# Designing a minibinder against a Bacillota HTH gntR-type domain-containing protein

Target sequence: MEPIKQMPTSTRVASLLRKAILSGEYSGDEELSLTKVSNQLGVSRTPVREAFQQLSSEGLITLRMNKGAIVKSIDKKFIIDHFEVRILLECEAVRRAIKNNMDVSDLLKREQKLKNNPNESTIEDYVQVNQDIHRSIWKAADNQKLFQLCEELWNGSSTNNIYPAIEHHLKSLDEHIALLTAIQNKQADKANSIMEKHLTRSMNNLIANFDNK

Starting binder: MSEKDREYVRQIREAFRSSRAGENVDEILELIREAERRGLSASKIFNLGALALYFKDGKISREEVIDLLRLMIDDPEAFQEAFGALVRKLMR

Predicted complex (target, then binder):
Amino acid sequence: MEPIKQMPTSTRVASLLRKAILSGEYSGDEELSLTKVSNQLGVSRTPVREAFQQLSSEGLITLRMNKGAIVKSIDKKFIIDHFEVRILLECEAVRRAIKNNMDVSDLLKREQKLKNNPNESTIEDYVQVNQDIHRSIWKAADNQKLFQLCEELWNGSSTNNIYPAIEHHLKSLDEHIALLTAIQNKQADKANSIMEKHLTRSMNNLIANFDNK
Amino acid sequence: MSEKDREYVRQIREAFRSSRAGENVDEILELIREAERRGLSASKIFNLGALALYFKDGKISREEVIDLLRLMIDDPEAFQEAFGALVRKLMR
């Protein structure tokens, strides 16, 4: 039996750090240490160094000669540019998922369970369902390169500010149900409109965090 | 409660304080502090955040928040039933 293929360790490290930088967990001029990051993530320094090189090429950090990095100040335009590409790719993934007859029934059941049983749900439950919906759409698009690009651009929710995260995910609940229903009914234009609205709200939340700093 | 959980509760109290200008939320804040003293689970912290959102949006009154917080403290099973019913009503 072959092992399940996973992203290289350095790409996974880069994805986690990218999420932290874009969500504001790391602010501009903050130092990233190879040793601290490798200890925090439980990985060796080699994949962390490779991740720093990848993040530097993306314009998110500046490498230092002494094996660390400085987080670059990310402005509103960088966030807007990032999400414009995310919207383009994720809406294309939605169109392809519809064309490929994506089965949304399990995801719909999970969303309805959250809607019907709110008193036993945690923020982590909502974060996980949100990620699973997006990744399932990317997978159903059946294009490995598109999937990899969507993964690389993925920024999760920051939990440093719990109330905005709660607000976002509660508002997203009905959007997810409407999105999955539109996919089920093969309503590509409606599904894309919902996805764009969802991603635009995520963008605006990130912009608001940076303005408050 | 962890340090992270305490920070979450502090943020939720601030959300209540800033949600509706001119509304006195002191009793809400005191009840949240009492619930915190007795220990709040992750799901209860999420429920508090949802109440703050519904209050901000004008979907529930100050008196309804107070009543639900008293249930959360005094009768957690009754709270779970009342909160679930509230969410289902608001999502119809």

All structures and binding outcomes here are computed predictions, not laboratory measurements.

## Step 1: Q80K

Q: Binder Q80, in helix 5, rests against target N119 and hydrogen-bonds to it through its own backbone. Does Q80K qualify as a predicted improvement?

A: It doesn't; predicted binding is flat. K80 still touches N119 and forms a salt bridge with target E120, but without the backbone bond, perhaps an even trade. The starting design remains the reference, the best so far.

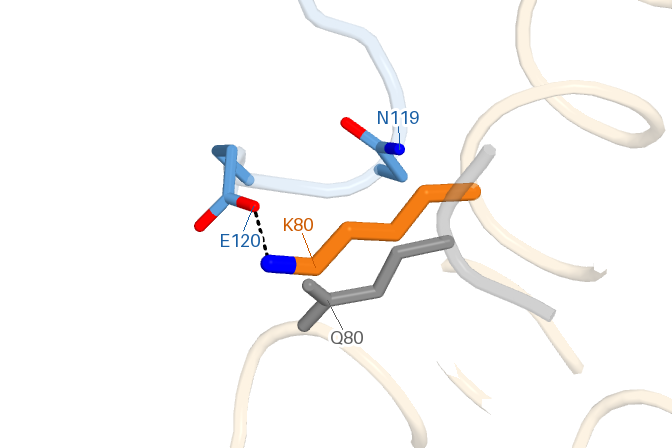
Q80K beside target N119 and E120, with the old side chain gray, the new one orange and target residues blue. Only one of the repeated predictions is pictured each time, with dashes for its possible hydrogen bonds; the description keeps to bonds found in a majority of the models.

## Step 2: Y8V/R88E

Q: Binder Y8, in helix 1, lies against target T159 and I162 and hydrogen-bonds to the T159 backbone. Binder R88, in helix 5, bonds to the backbone of target N116. Does Y8V/R88E hold the target more tightly?

A: Seemingly not; its predicted grip loosens sharply, and no reliable binding arrangement emerges. Neither new side chain can donate a hydrogen bond, which may matter, but their effects cannot be separated.

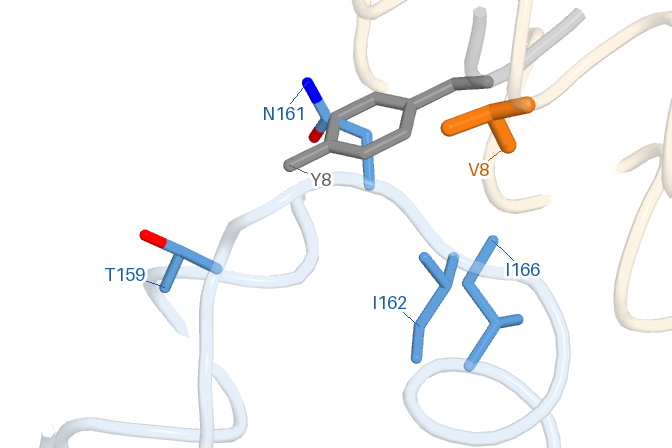
Y8V with target T159, N161, I162 and I166.

## Step 3: A42G/F46I

Q: In helix 3, binder A42 touches target T122, while binder F46 nestles among target T122, I123, Y126, I166 and L170. Is A42G/F46I a predicted downgrade?

A: Yes, a large one, with no dependable placement on the target. Isoleucine may underfill this mostly hydrophobic patch, and glycine may weaken the helix.

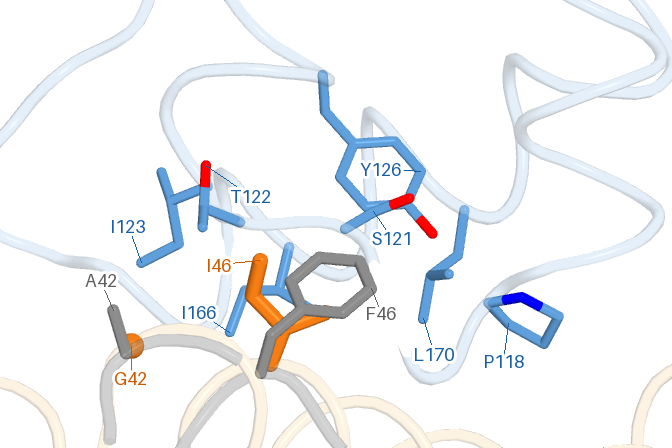
A42G/F46I with target residues including T122, I123, Y126, I166 and L170.

## Step 4: N47Q

Q: Binder N47, in helix 3, only grazes target P118 and N119. Does N47Q make the binder stickier?

A: No, it is predicted to be about equally sticky. The longer amide hydrogen-bonds to the backbone and side chain of target N119, but binder F83 loses touch with that residue, possibly cancelling the gain.

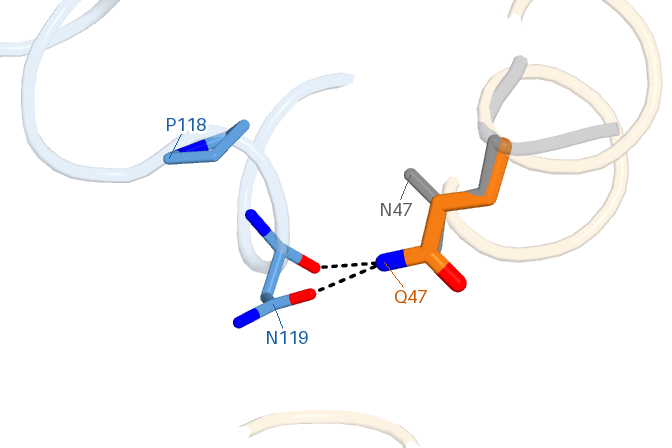
N47Q with target P118 and N119.

## Step 5: N47S/A50E

Q: Binder N47 skims target P118 and N119, and binder A50, a turn along helix 3, skims target I166 and L170. Is N47S/A50E enhancing, neutral or detrimental to predicted affinity?

A: Strongly detrimental, and the model finds no convincing complex. A charge beside hydrophobic side chains is a plausible cause, though the serine may contribute.

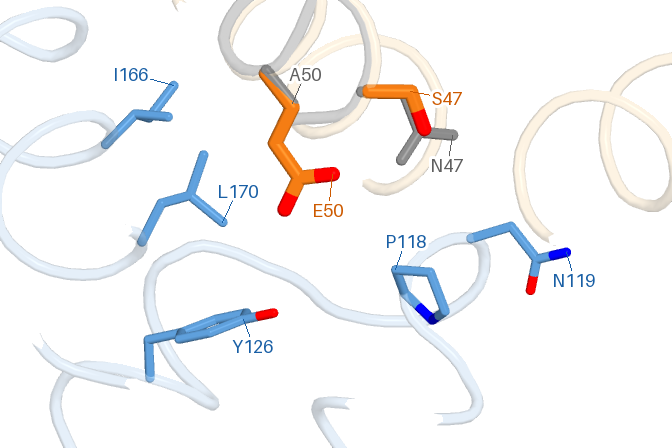
N47S/A50E laid onto the earlier design's pose, with target P118, N119, Y126, I166 and L170.

## Step 6: G49L

Q: Binder G49, in helix 3, makes only faint contact with target Y163 and I166. In which direction does G49L push predicted binding?

A: Steeply downward, leaving the binder's position uncertain. Glycine probably lets the helix approach closely, with no room for leucine.

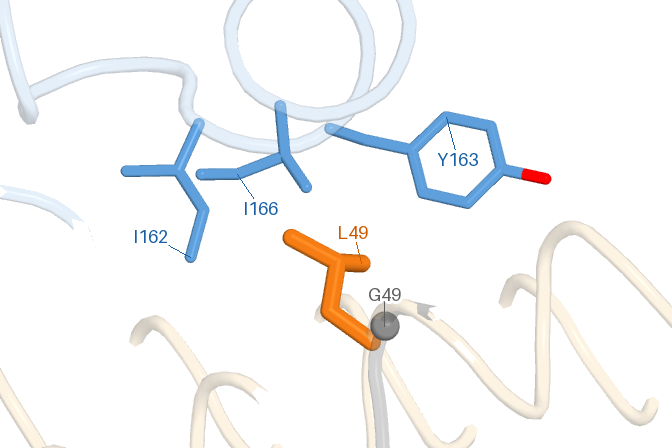
G49L with target I162, Y163 and I166.

## Step 7: A50M

Q: Binder A50 scarcely reaches target I166 and L170. Does A50M qualify as a predicted improvement?

A: It qualifies; predicted binding rises greatly. M50 settles against target P118 and L170, while binder F46 gives up L170 and binder I12 gains target I162. A long, flexible, nonpolar side chain likely fills space that alanine leaves empty. This variant becomes the reference.

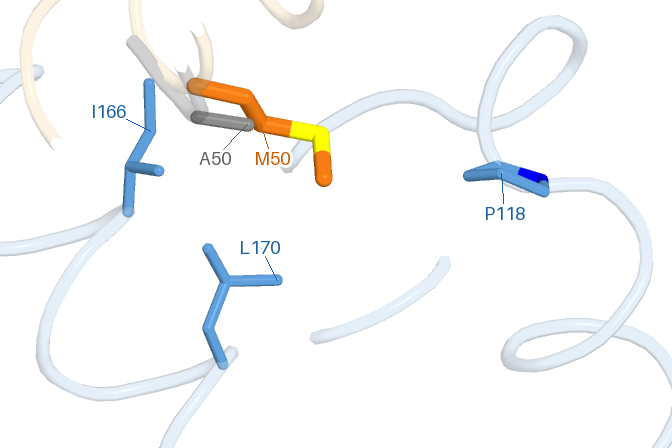
A50M with target P118, I166 and L170.

## Step 8: Q11M

Q: Binder Q11, in helix 1, hydrogen-bonds to the backbone of target N160 and I162 and touches N161 and I162. Does Q11M hold on more tightly?

A: Seemingly not; the modelled grip is much looser. M11 keeps only the N161 contact, and binder Y8 loses a hydrogen bond to target T159. A new salt bridge from binder K4 to target E124 does not compensate. This target loop apparently needs an amide's hydrogen bonding, which methionine cannot supply.

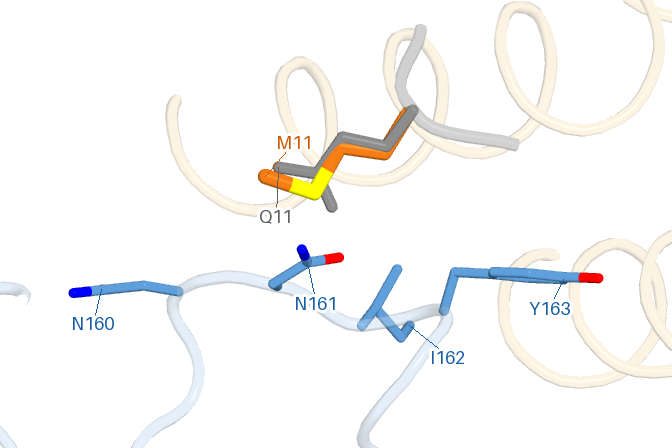
Q11M with target N160, N161, I162 and Y163.

## Step 9: Y8D/Q80K

Q: Binder Y8 hydrogen-bonds to target T159 and lies against it and I162. Binder Q80 makes a backbone hydrogen bond to target N119. Is Y8D/Q80K a predicted downgrade?

A: No, an upgrade, and the new reference. D8 touches only I162, while binder K4 takes over contact with T159 and bonds to its backbone. Binder I12 leaves I162. K80 keeps the N119 bond and pairs with target E120. Removing the ring may make room for K4. Q80K alone was neutral, but in a different background, so the credit stays shared.

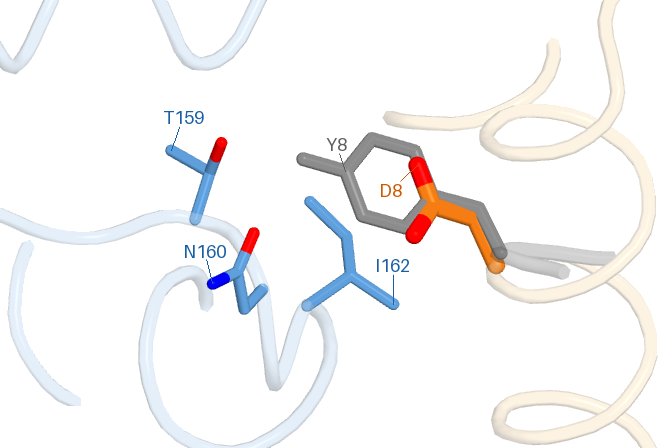
Y8D with target T159, N160 and I162.

## Step 10: K4E

Q: Binder K4, in helix 1, leans on target T159 and hydrogen-bonds to its backbone. Does K4E make the binder stickier?

A: No, it is predicted to be far less sticky. E4 finds no lasting partner, and binder Q11 and K80 lose their bonds to target N160 and N119, respectively. Glutamate cannot donate a hydrogen bond to a backbone carbonyl, so this end of the helix probably loses an anchor.

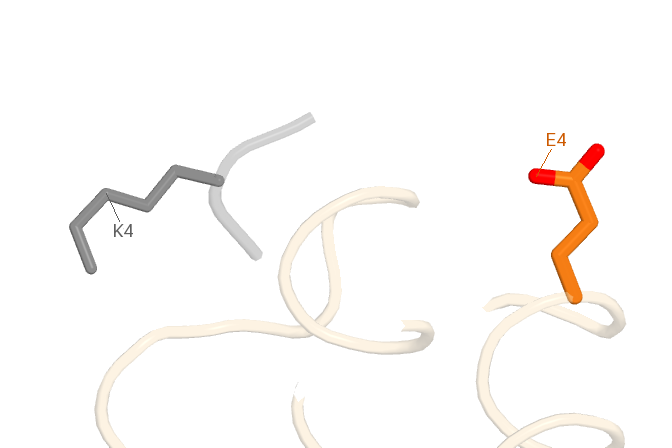
K4E, with the old binder laid onto the new pose.

## Step 11: F46I/N47S

Q: Binder F46 sits against target S121, T122, I123, Y126 and I166, and binder N47 brushes target P118 and N119. Is F46I/N47S enhancing, neutral or detrimental to predicted affinity?

A: Strongly detrimental. S47 hydrogen-bonds to N119, but I46 misses S121 and Y126, and binder A42 slips off T122. Losing the aromatic ring is a likely cause, although neither replacement is tested alone.

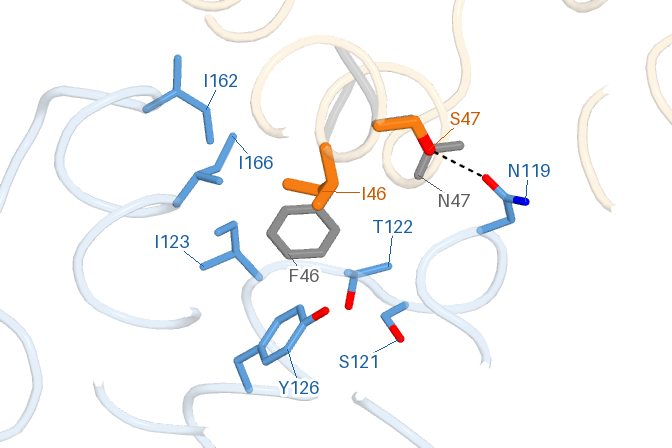
F46I/N47S with target residues including N119, S121, T122, I123, Y126 and I166.

## Step 12: S19A/S43K

Q: Binder S19, in helix 1, has no regular target partner, and binder S43, in helix 3, touches target E120. In which direction does S19A/S43K push predicted binding?

A: Nowhere; it stays put. A19 remains unengaged and K43 forms a salt bridge with E120. Lost contacts from binder F83 to target P118 and binder M91 to target K115 may offset it.

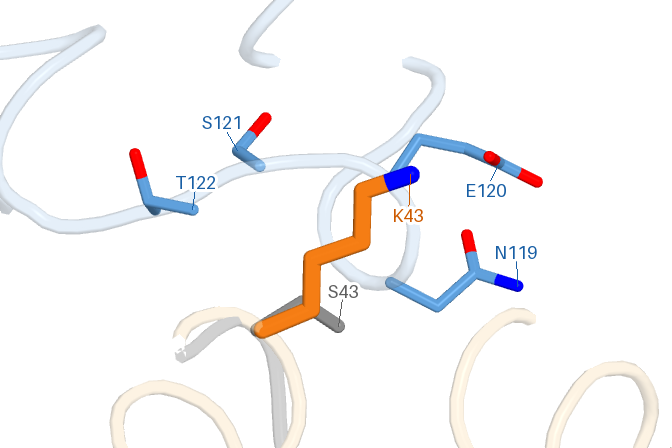
S43K with target N119, E120, S121 and T122.

## Step 13: K44Q/V87A

Q: Binder K44, in helix 3, makes no sustained target contact, and binder V87, in helix 5, rests on target P118. Does K44Q/V87A qualify as a predicted improvement?

A: It qualifies; predicted binding goes up, making this the reference. Q44 stays clear of the target, while A87 keeps P118 and binder R88 joins it there. Binder S43 trades target E120 for hydrogen bonds to the backbone of target N119 and S121, though binder M91 loses its bond to target K115. The smaller alanine may let this loop settle closer, but K44Q could also contribute.

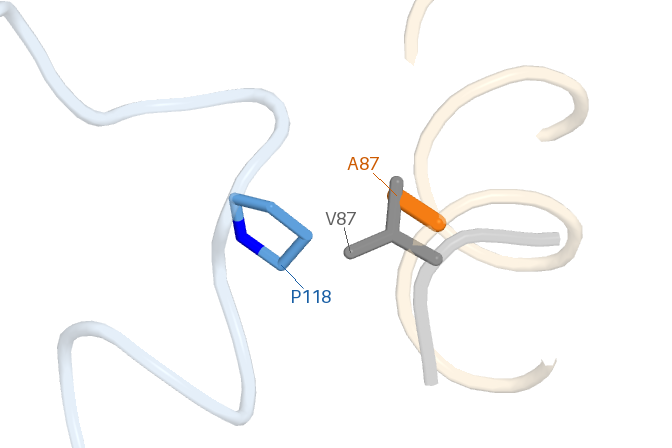
V87A with target P118.

## Step 14: K80R/E81N

Q: In helix 5, binder K80 bonds through its backbone to target N119, which binder E81 just grazes. Does K80R/E81N hold on more tightly?

A: Seemingly not; the predicted grip stays similar. R80 keeps the bond and forms a salt bridge with target E120, while N81 has no stable contact. Again, pairing with E120 seems to add little.

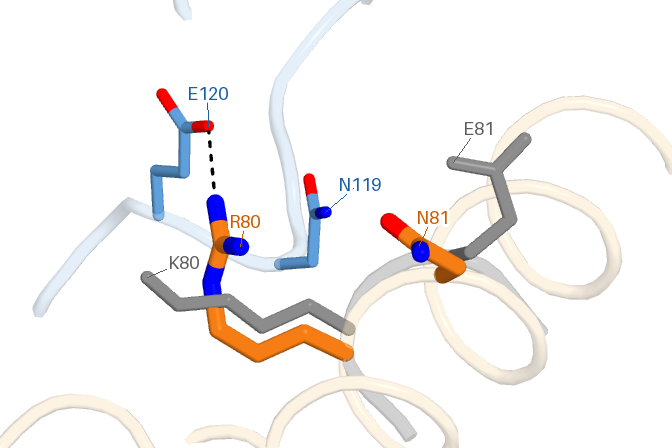
K80R/E81N with target N119 and E120.

## Step 15: D8N/F46H

Q: Binder D8 touches target I162, and binder F46 fits against target S121, T122, I123, Y126 and I166. Is D8N/F46H a predicted downgrade?

A: Yes, a downgrade. N8 bonds to the backbone of target T159, N161 and I162, but binder Q11 loses I162 and binder S43 loses its bond to target N119. H46 gains I162 and drops S121 and I166. Histidine may be too polar here, or N8 may compete with Q11.

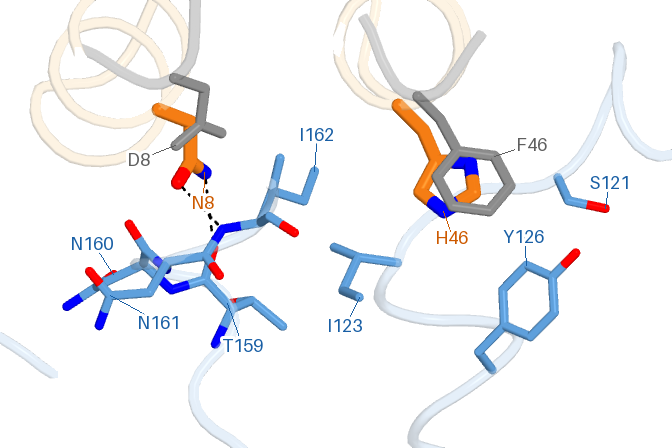
D8N/F46H with target residues including I123, Y126, T159, N161 and I162.

## What this target wants

The overall best design comes from step 13 and carries Y8D/K44Q/A50M/Q80K/V87A. It is predicted to bind far better than the start, with a confidently modelled interface.

Final binder: MSEKDREDVRQIREAFRSSRAGENVDEILELIREAERRGLSASQIFNLGMLALYFKDGKISREEVIDLLRLMIDDPEAFKEAFGALARKLMR

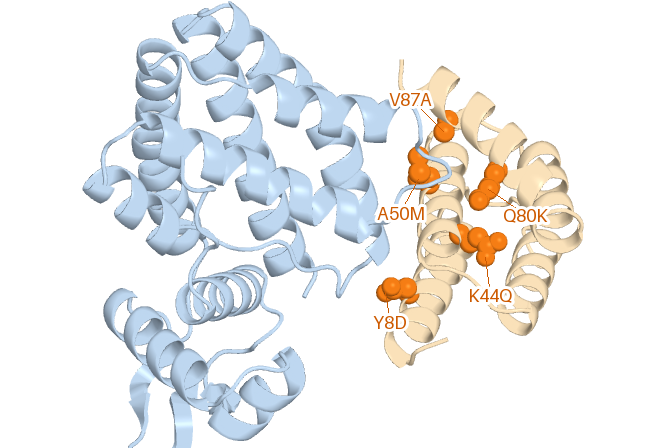
The final complex, with the target pale blue, the binder pale orange and side chains that differ from the start as orange spheres.

The predictions favor a nonpolar center on binder helix 3: aromatic F46 against target I123, Y126 and I166, and M50 against target L170. A50M is the only replacement that improves predicted binding on its own. Binder G49 is best left tiny, while binder A15, A52, L53 and K56 cover target Y163.

Around this center, the predictions favor hydrogen bonds to loop backbones: binder K4 to target T159, Q11 to target N160 and I162, S43 to target N119 and S121, and R88 to target N116. Binder D8 and A87, both compact, fit beside target I162 and P118, though each arrives with another replacement.

The predictions argue against bulk at binder position 49, an acid at 4 and a nonpolar residue at 11. With less certainty, because the changes come in pairs, they disfavor replacing binder F46 or placing an acid at 50 or 88. Salt bridges to target E120 show no clear predicted benefit by themselves.